# Minibinder interface with a bacterial CoA-binding domain-containing protein

Target, a bacterial CoA-binding domain-containing protein: MDLKEIMNYKTYVVLGSTDNEEKYAYKIKKTLLENDCLAVGVPKDYQSIDEVPFEIDVLDFCINPKFGLELLKNSTKNIKAAVFQPGAENQDIENILKEKNIPFIKGCLLVGCSLYGKK

Starting binder: SLKMKELKEIEDKVFNIMGKFHRVMQFDGPTEEDLKEMTPEKLDEMERKMNKLVKEAKAVKLDSNLKKEILLMAKIFLDQLKKVKNR

Co-folded model of the target and the binder:
């Protein structure tokens, strides 16, 4: 699974400060929406992963790993794939993703949209 | 193929550069108040590292829109540093 394959997915949950235009997570969400994806932020649009009212194709880690770990540990939602934004990588999160059989990559979604996006 | 190799090189270059930026900015970023509590030597070090990364980012052959977004992130942080240093 690679960044090109990730960009074939439609529904994204961005973990991070998606409501602050000075933050990377805001730009990620905005760029996904501009590229014809469904994207929502956690904890900003919904308080938790499980409160997201649709099936999650991609969980994007764009948040301090301490909070990303807590959000993932408390979730029972089905998630098809995960992506770490540069600097969001965390071994404990990766271990939980492996335990849940969720494939994951490290990749910048701005690059994904730029190179492989629909627009 | 050669095209796929070129696209992967772009992905890796951006991931590496953005990772370096996020490590200097501490990902979630120090607040203005956090920066005010840092020593002048630490602030100078952060500014020097960010300026070096800006030069690296400008030198990378990337799509102009993607390069613009990377450089904007760096500019926002550098402006915060200048504000704190000039208080």
């Amino acid at each position: 699974m690679d960044l090109k394959e990730i960009m074939n997915y439609k529904t994204y949950v961005v973990l991070g400060s998606t409501d602050n235009e000075e933050k990377y997570a805001y730009k990620i969400k905005k760029t996904l929406l501009e590229n014809d994806c469904l994207a929502v932020g956690v904890p900003k649009d919904y308080q938790s992963i499980d409160e997201v009212p649709f099936e999650i194709d991609v969980l994007d880690f764009c948040i301090n790993p301490k909070f990303g770990l807590e959000l993932l540990k408390n979730s029972t939602k089905n998630i098809k794939a995960a992506v770490f934004q540069p600097g969001a990588e965390n071994q404990d999160i990766e271990n939980i993703l492996k335990e849940k059989n969720i494939p994951f990559i490290k990749g910048c979604l701005l690059v994904g949209c730029s190179l492989y996006g629909k627009k | 193929s050669l095209k796929m190799k070129e696209l992967k090189e772009i992905e890796d270059k951006v991931f590496n550069i953005m990772g370096k930026f996020h490590r200097v900015m501490q990902f979630d970023g120090p607040t203005e108040e956090d920066l005010k509590e840092m020593t002048p030597e630490k602030l100078d070090e952060m500014e020097r590292k960010m300026n070096k990364l800006v030069k690296e980012a400008k030198a990378v052959k990337l799509d102009s829109n993607l390069k613009k977004e990377i450089l904007l992130m760096a500019k926002i942080f550098l402006d915060q540093l200048k504000k704190v240093k000039n208080r």

All structures and binding effects described here came from computation, not from measurement.

## Helix 1 against the target's P86 and Y116

The first trial made the change G19V, at a binder glycine that only grazed target P86. The predicted outcome, compared with the parent sequence (the best design so far), was a loss. Valine rested on P86, but binder V14 lost target C108, suggesting that the added bulk disturbed the helix's fit.

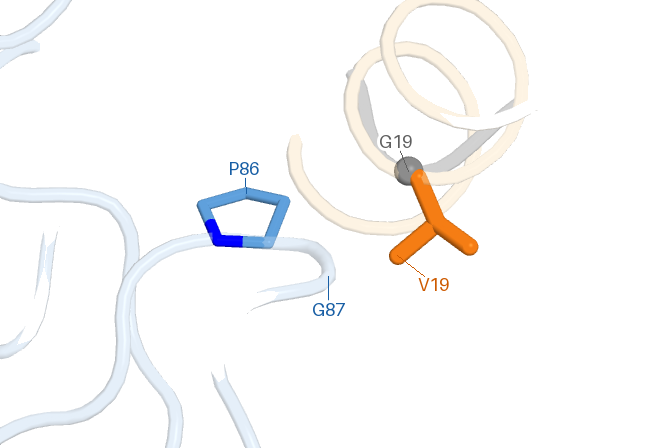
G19V near target P86 and G87, with the old residue gray, the new one orange and target residues blue. In every panel, a dashed line is a polar contact in that particular model; some don't hold up in repeat predictions, and the text doesn't count them.

F15I replaced a binder ring that lay against target Q85, P86, K106 and G107. In the model, the change seemed unfavorable to binding. Isoleucine kept only P86, and binder L7 and E11 lost target Y116. The shorter, branched side chain probably could not span this patch.

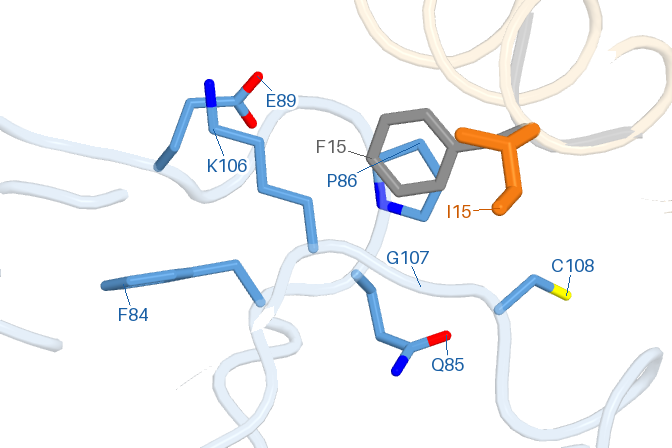
F15I among target Q85, P86, K106 and G107.

E11S shortened a binder glutamate that touched target L3, V111 and Y116 and hydrogen-bonded to Y116. It was predicted to weaken binding. Serine found no lasting partner, and binder L7 left target L115 and Y116, so the glutamate's reach may have secured this end of the helix.

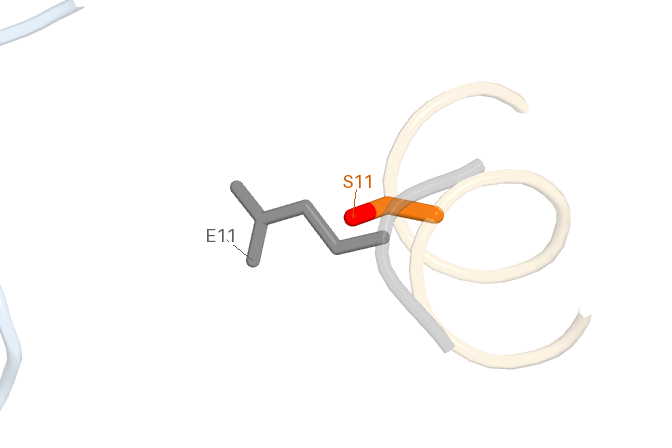
E11S, with the old binder overlaid on the new pose and no target residue near enough to draw.

## Helix 4 and the preceding loop

L66M altered a binder leucine resting on target L110 and V111. Computed binding stayed about the same, and the change was not kept. Methionine met target C108 instead, and binder R23 gained a salt bridge to target E89, while binder L7 lost its contacts. These differences may have cancelled out.

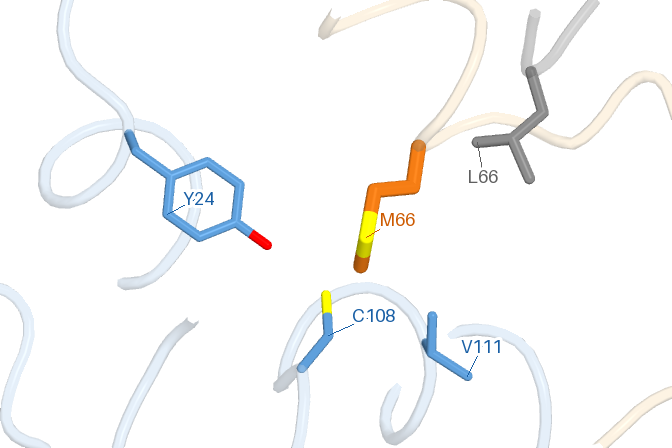
L66M near target Y24, C108 and V111, with the old binder overlaid on the new pose.

E69K reversed the charge of a binder glutamate that formed a salt bridge with target K27. Its predicted binding was judged worse than that of the parent sequence. Lysine held no steady contact, as might be expected of a positive side chain facing another.

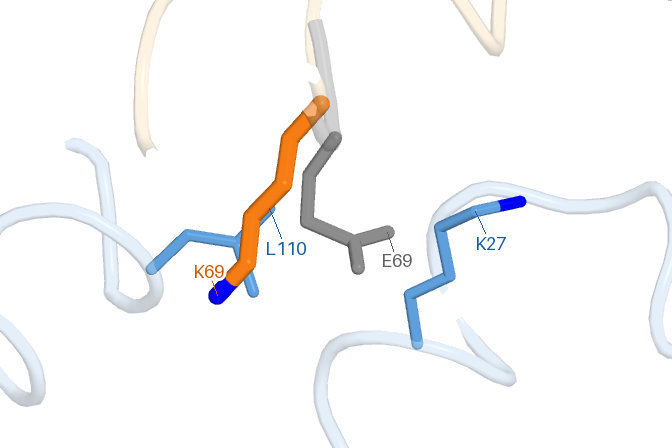
E69K near target K27 and L110.

D63H changed a binder loop residue that just brushed target S114. The modelled interaction lost strength against the parent sequence. The variant could not be placed reliably on the target, so its contacts offered no explanation.

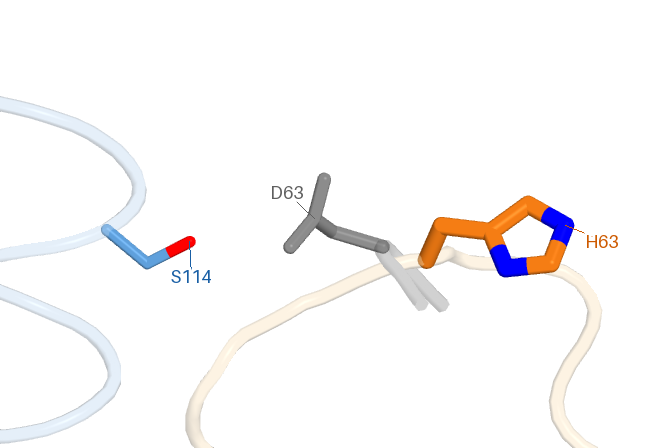
D63H near target S114, with the variant overlaid on the earlier pose.

## Along helix 1

F15S removed the binder ring covering target Q85, P86, K106 and G107. The predicted result was a loss of binding strength. Serine scarcely reached P86, and binder L7 and E11 again let go of target Y116. As with isoleucine, lost packing surface was the likely cause.

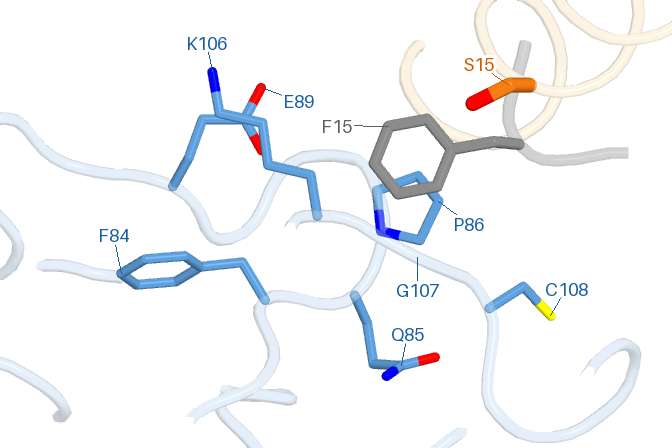
F15S among target Q85, P86, K106 and G107.

L7F enlarged a binder leucine lying against target L115 and Y116. Placed in the parent sequence, it appeared unfavorable to modelled binding. Phenylalanine made no stable contact, the binder shifted, and its E11 lost the hydrogen bond to Y116. The rigid ring may not have fitted where leucine had.

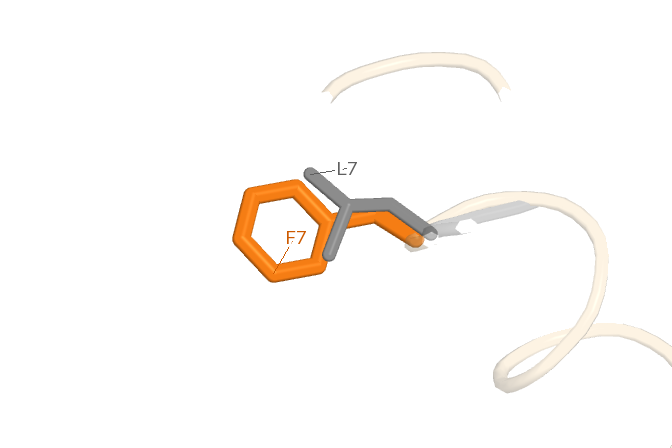
L7F, with the old binder overlaid on the new pose and no target residue near enough to draw.

H22M replaced a binder histidine that leaned on target Y24 and hydrogen-bonded to the backbone of target P86. The calculations predicted weaker binding. Methionine touched both residues but could not supply the hydrogen bond, which probably mattered. The backbone of binder D28 also lost its bond to target K23.

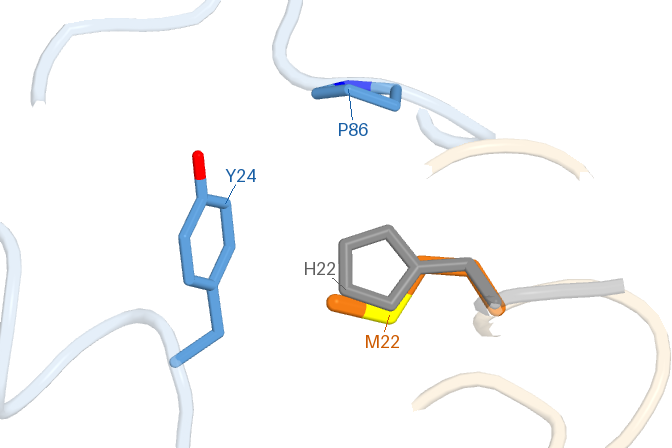
H22M beside target Y24 and P86.

## Around the target's Y24 and K27

E69V removed the binder's salt bridge to target K27. The computed outcome was a decline in binding. Valine settled against target L110, but this nonpolar contact apparently did not make up for the charge pair, which E69K had also broken.

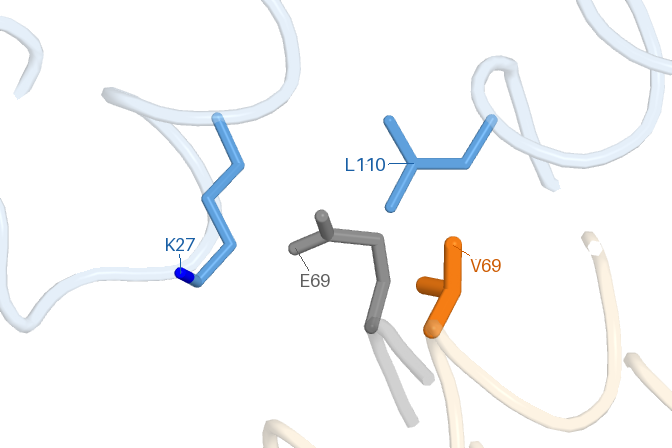
E69V near target K27 and L110.

M18I exchanged a binder methionine in contact with target Y24 and P86. Its predicted binding was judged about equivalent, and the starting design remained the parent sequence. Isoleucine touched the same residues, suggesting that the exact shape mattered little here.

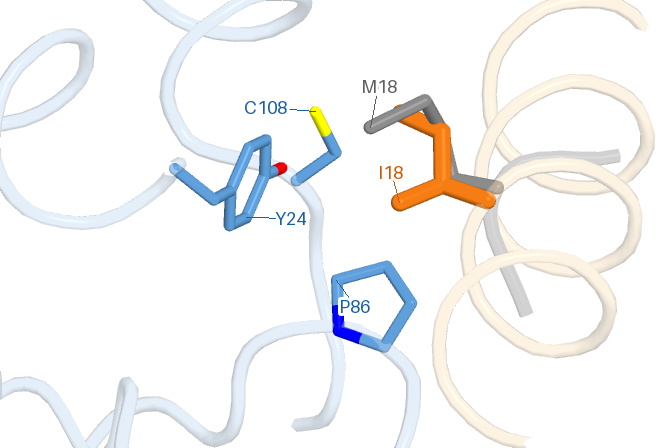
M18I near target Y24, P86 and C108.

F27L changed a binder loop residue nestled against target C62, I63, G87 and A88. The modelled interaction gained greatly in strength, and the variant became the parent sequence. Leucine kept those partners and added target Y24. The backbone hydrogen bond to target K23 passed from binder D28 to P30, and binder M73 reached target K27. The smaller side chain may have let the loop seat more closely.

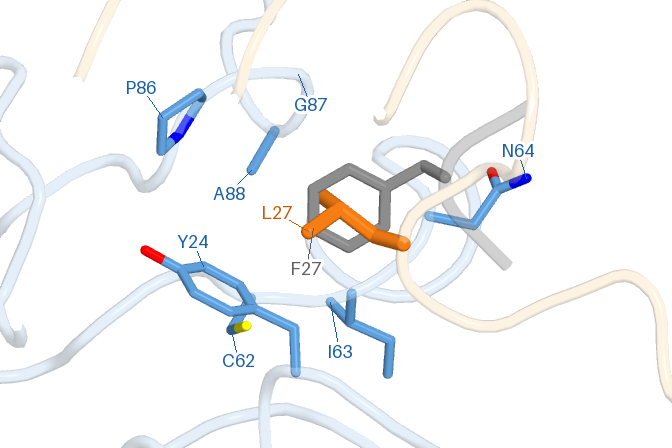
F27L among target Y24, C62, I63, G87 and A88.

## The middle of helix 1 and the target's P86 loop

F15W enlarged the binder ring that now touched target Q85, P86, E89, K106 and G107. The predicted outcome was a gain, and the change was carried forward with F27L. Tryptophan added contact with target F84 and a hydrogen bond to E89, plausibly through its broader surface and ring NH.

The binder also moved. Its H22, R23 and Q26 gained contacts with target P86, G87 and Y24, respectively, while its L7 and I10 left target L115. This repositioning may have contributed to the gain.

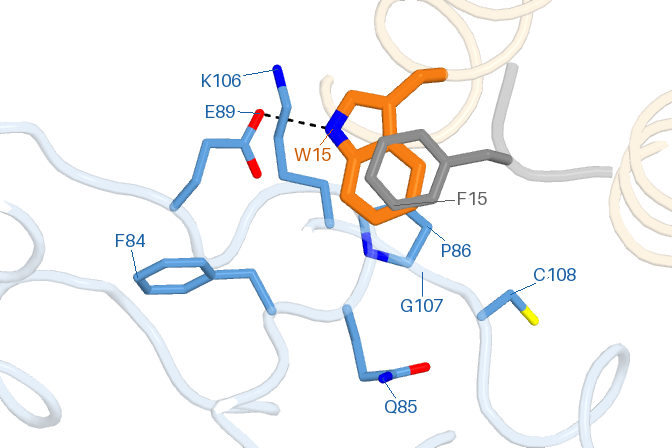
F15W among target F84, P86, E89 and K106.

W15Y replaced that binder tryptophan, which covered target F84, Q85, P86, E89, K106 and G107. The change seemed unfavorable to predicted binding. Tyrosine kept most of the packing and hydrogen-bonded to E89 and the F84 backbone, but the pose shifted and binder H22, R23 and Q26 lost their recent gains. Hydrogen bonding alone therefore seemed unlikely to explain tryptophan's advantage.

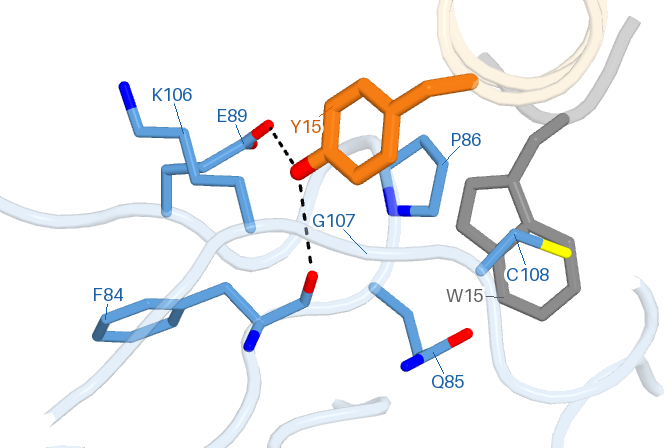
W15Y among target F84, P86, E89 and K106, with the old binder overlaid on the new pose.

W15E put an acid in place of the same binder ring, which had bridged target F84 and K106 and bonded to target E89. It was predicted to weaken binding severely. In a shifted pose, glutamate formed a salt bridge with K106 but otherwise touched only target P86. Lost ring surface, and perhaps a negative charge near E89, probably outweighed the new pairing.

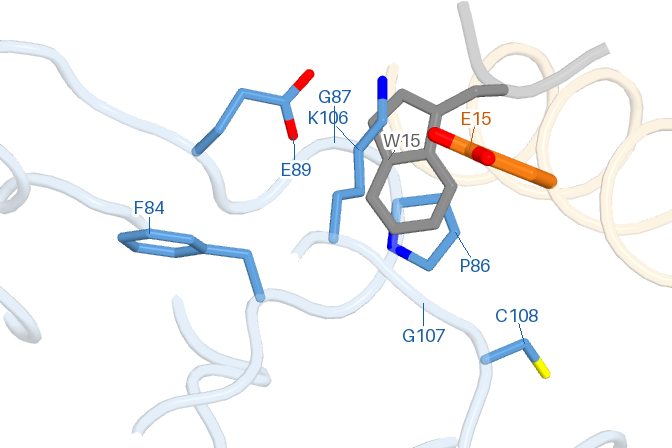
W15E among target F84, P86, E89 and K106.

M18Q put a polar group at a binder position that by now touched only target P86. Computed binding was essentially unchanged, and methionine was retained. Glutamine kept that contact, which again suggested a tolerant position.

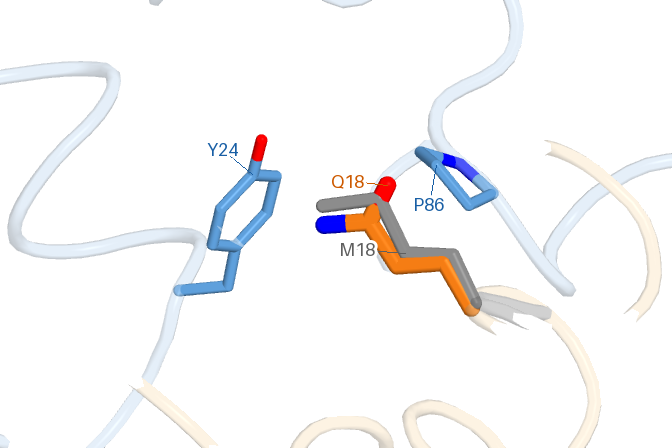
M18Q beside target Y24 and P86.

## Helix 4 against the target's V111 and L115

L72R placed a charge where a binder leucine lay against target V111 and L115. Its modelled binding was judged comparable to that of the parent sequence, which stayed as it was. Arginine kept V111 and exchanged L115 for a hydrogen bond to target S114, apparently an even trade.

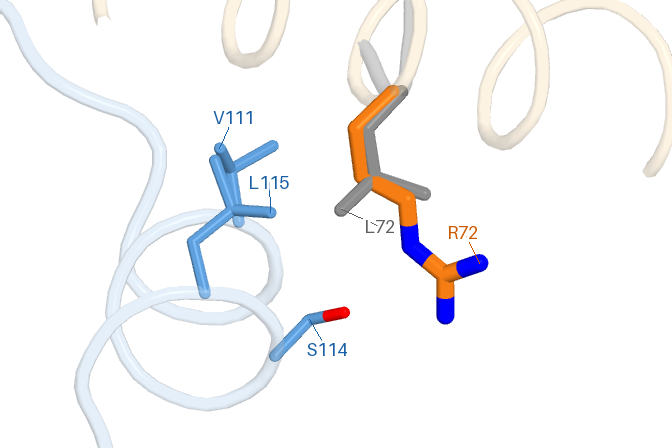
L72R near target V111, S114 and L115.

E69Q neutralized a binder glutamate that, in the current pose, touched target L3, V111, L115 and Y116 and hydrogen-bonded to Y116. The predicted interaction lost strength, and the change was dropped. Glutamine instead touched and hydrogen-bonded to target K27, the binder shifted, and its W15 lost target E89. The carboxylate may have helped hold the pose that suited tryptophan.

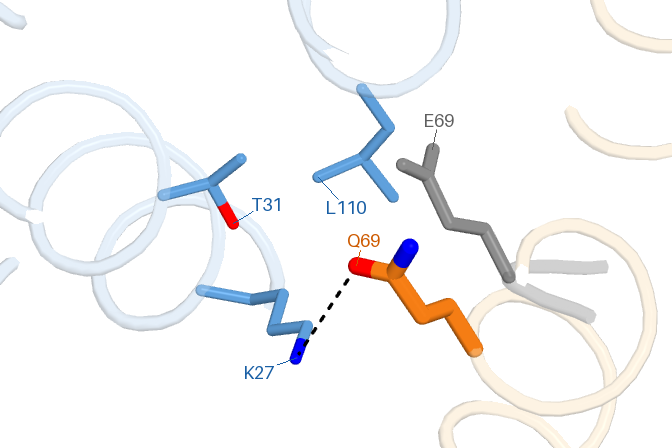
E69Q near target K27, T31 and L110, with the old binder overlaid on the new pose.

## The interface as a whole

The best design carried F15W/F27L and was predicted to bind far better than the start, with a confidently modelled interface.

Final binder: SLKMKELKEIEDKVWNIMGKFHRVMQLDGPTEEDLKEMTPEKLDEMERKMNKLVKEAKAVKLDSNLKKEILLMAKIFLDQLKKVKNR

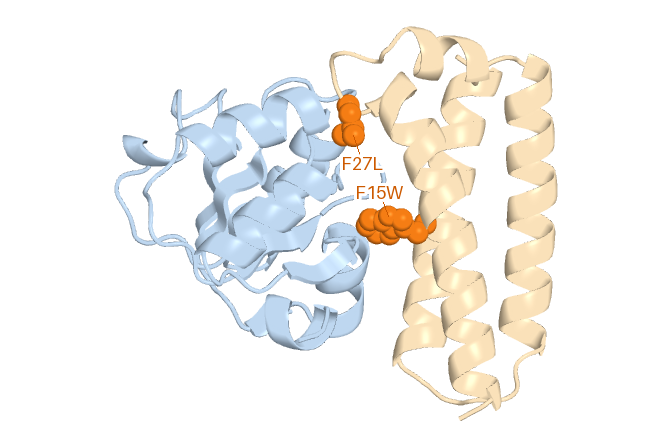
The final complex, with the target pale blue, the binder pale orange and the F15W/F27L side chains as orange spheres.

The predictions favored a broad aromatic side chain at binder position 15, with tryptophan the best of those tried, spanning target F84, P86, E89 and K106. At binder position 27, they strongly preferred leucine to phenylalanine against target C62, I63, G87 and A88. They also favored keeping binder H22, which bonded to the target's P86 backbone, and binder E69, which paired with target K27 or Y116 depending on the pose. Binder position 18 tolerated isoleucine or glutamine, and position 72 tolerated arginine.

The predictions argued against small or acidic residues at binder position 15, valine in place of G19, and loss of the negative charge at 69. In the starting design they also disfavored L7F, E11S and, without a dependable structure, D63H.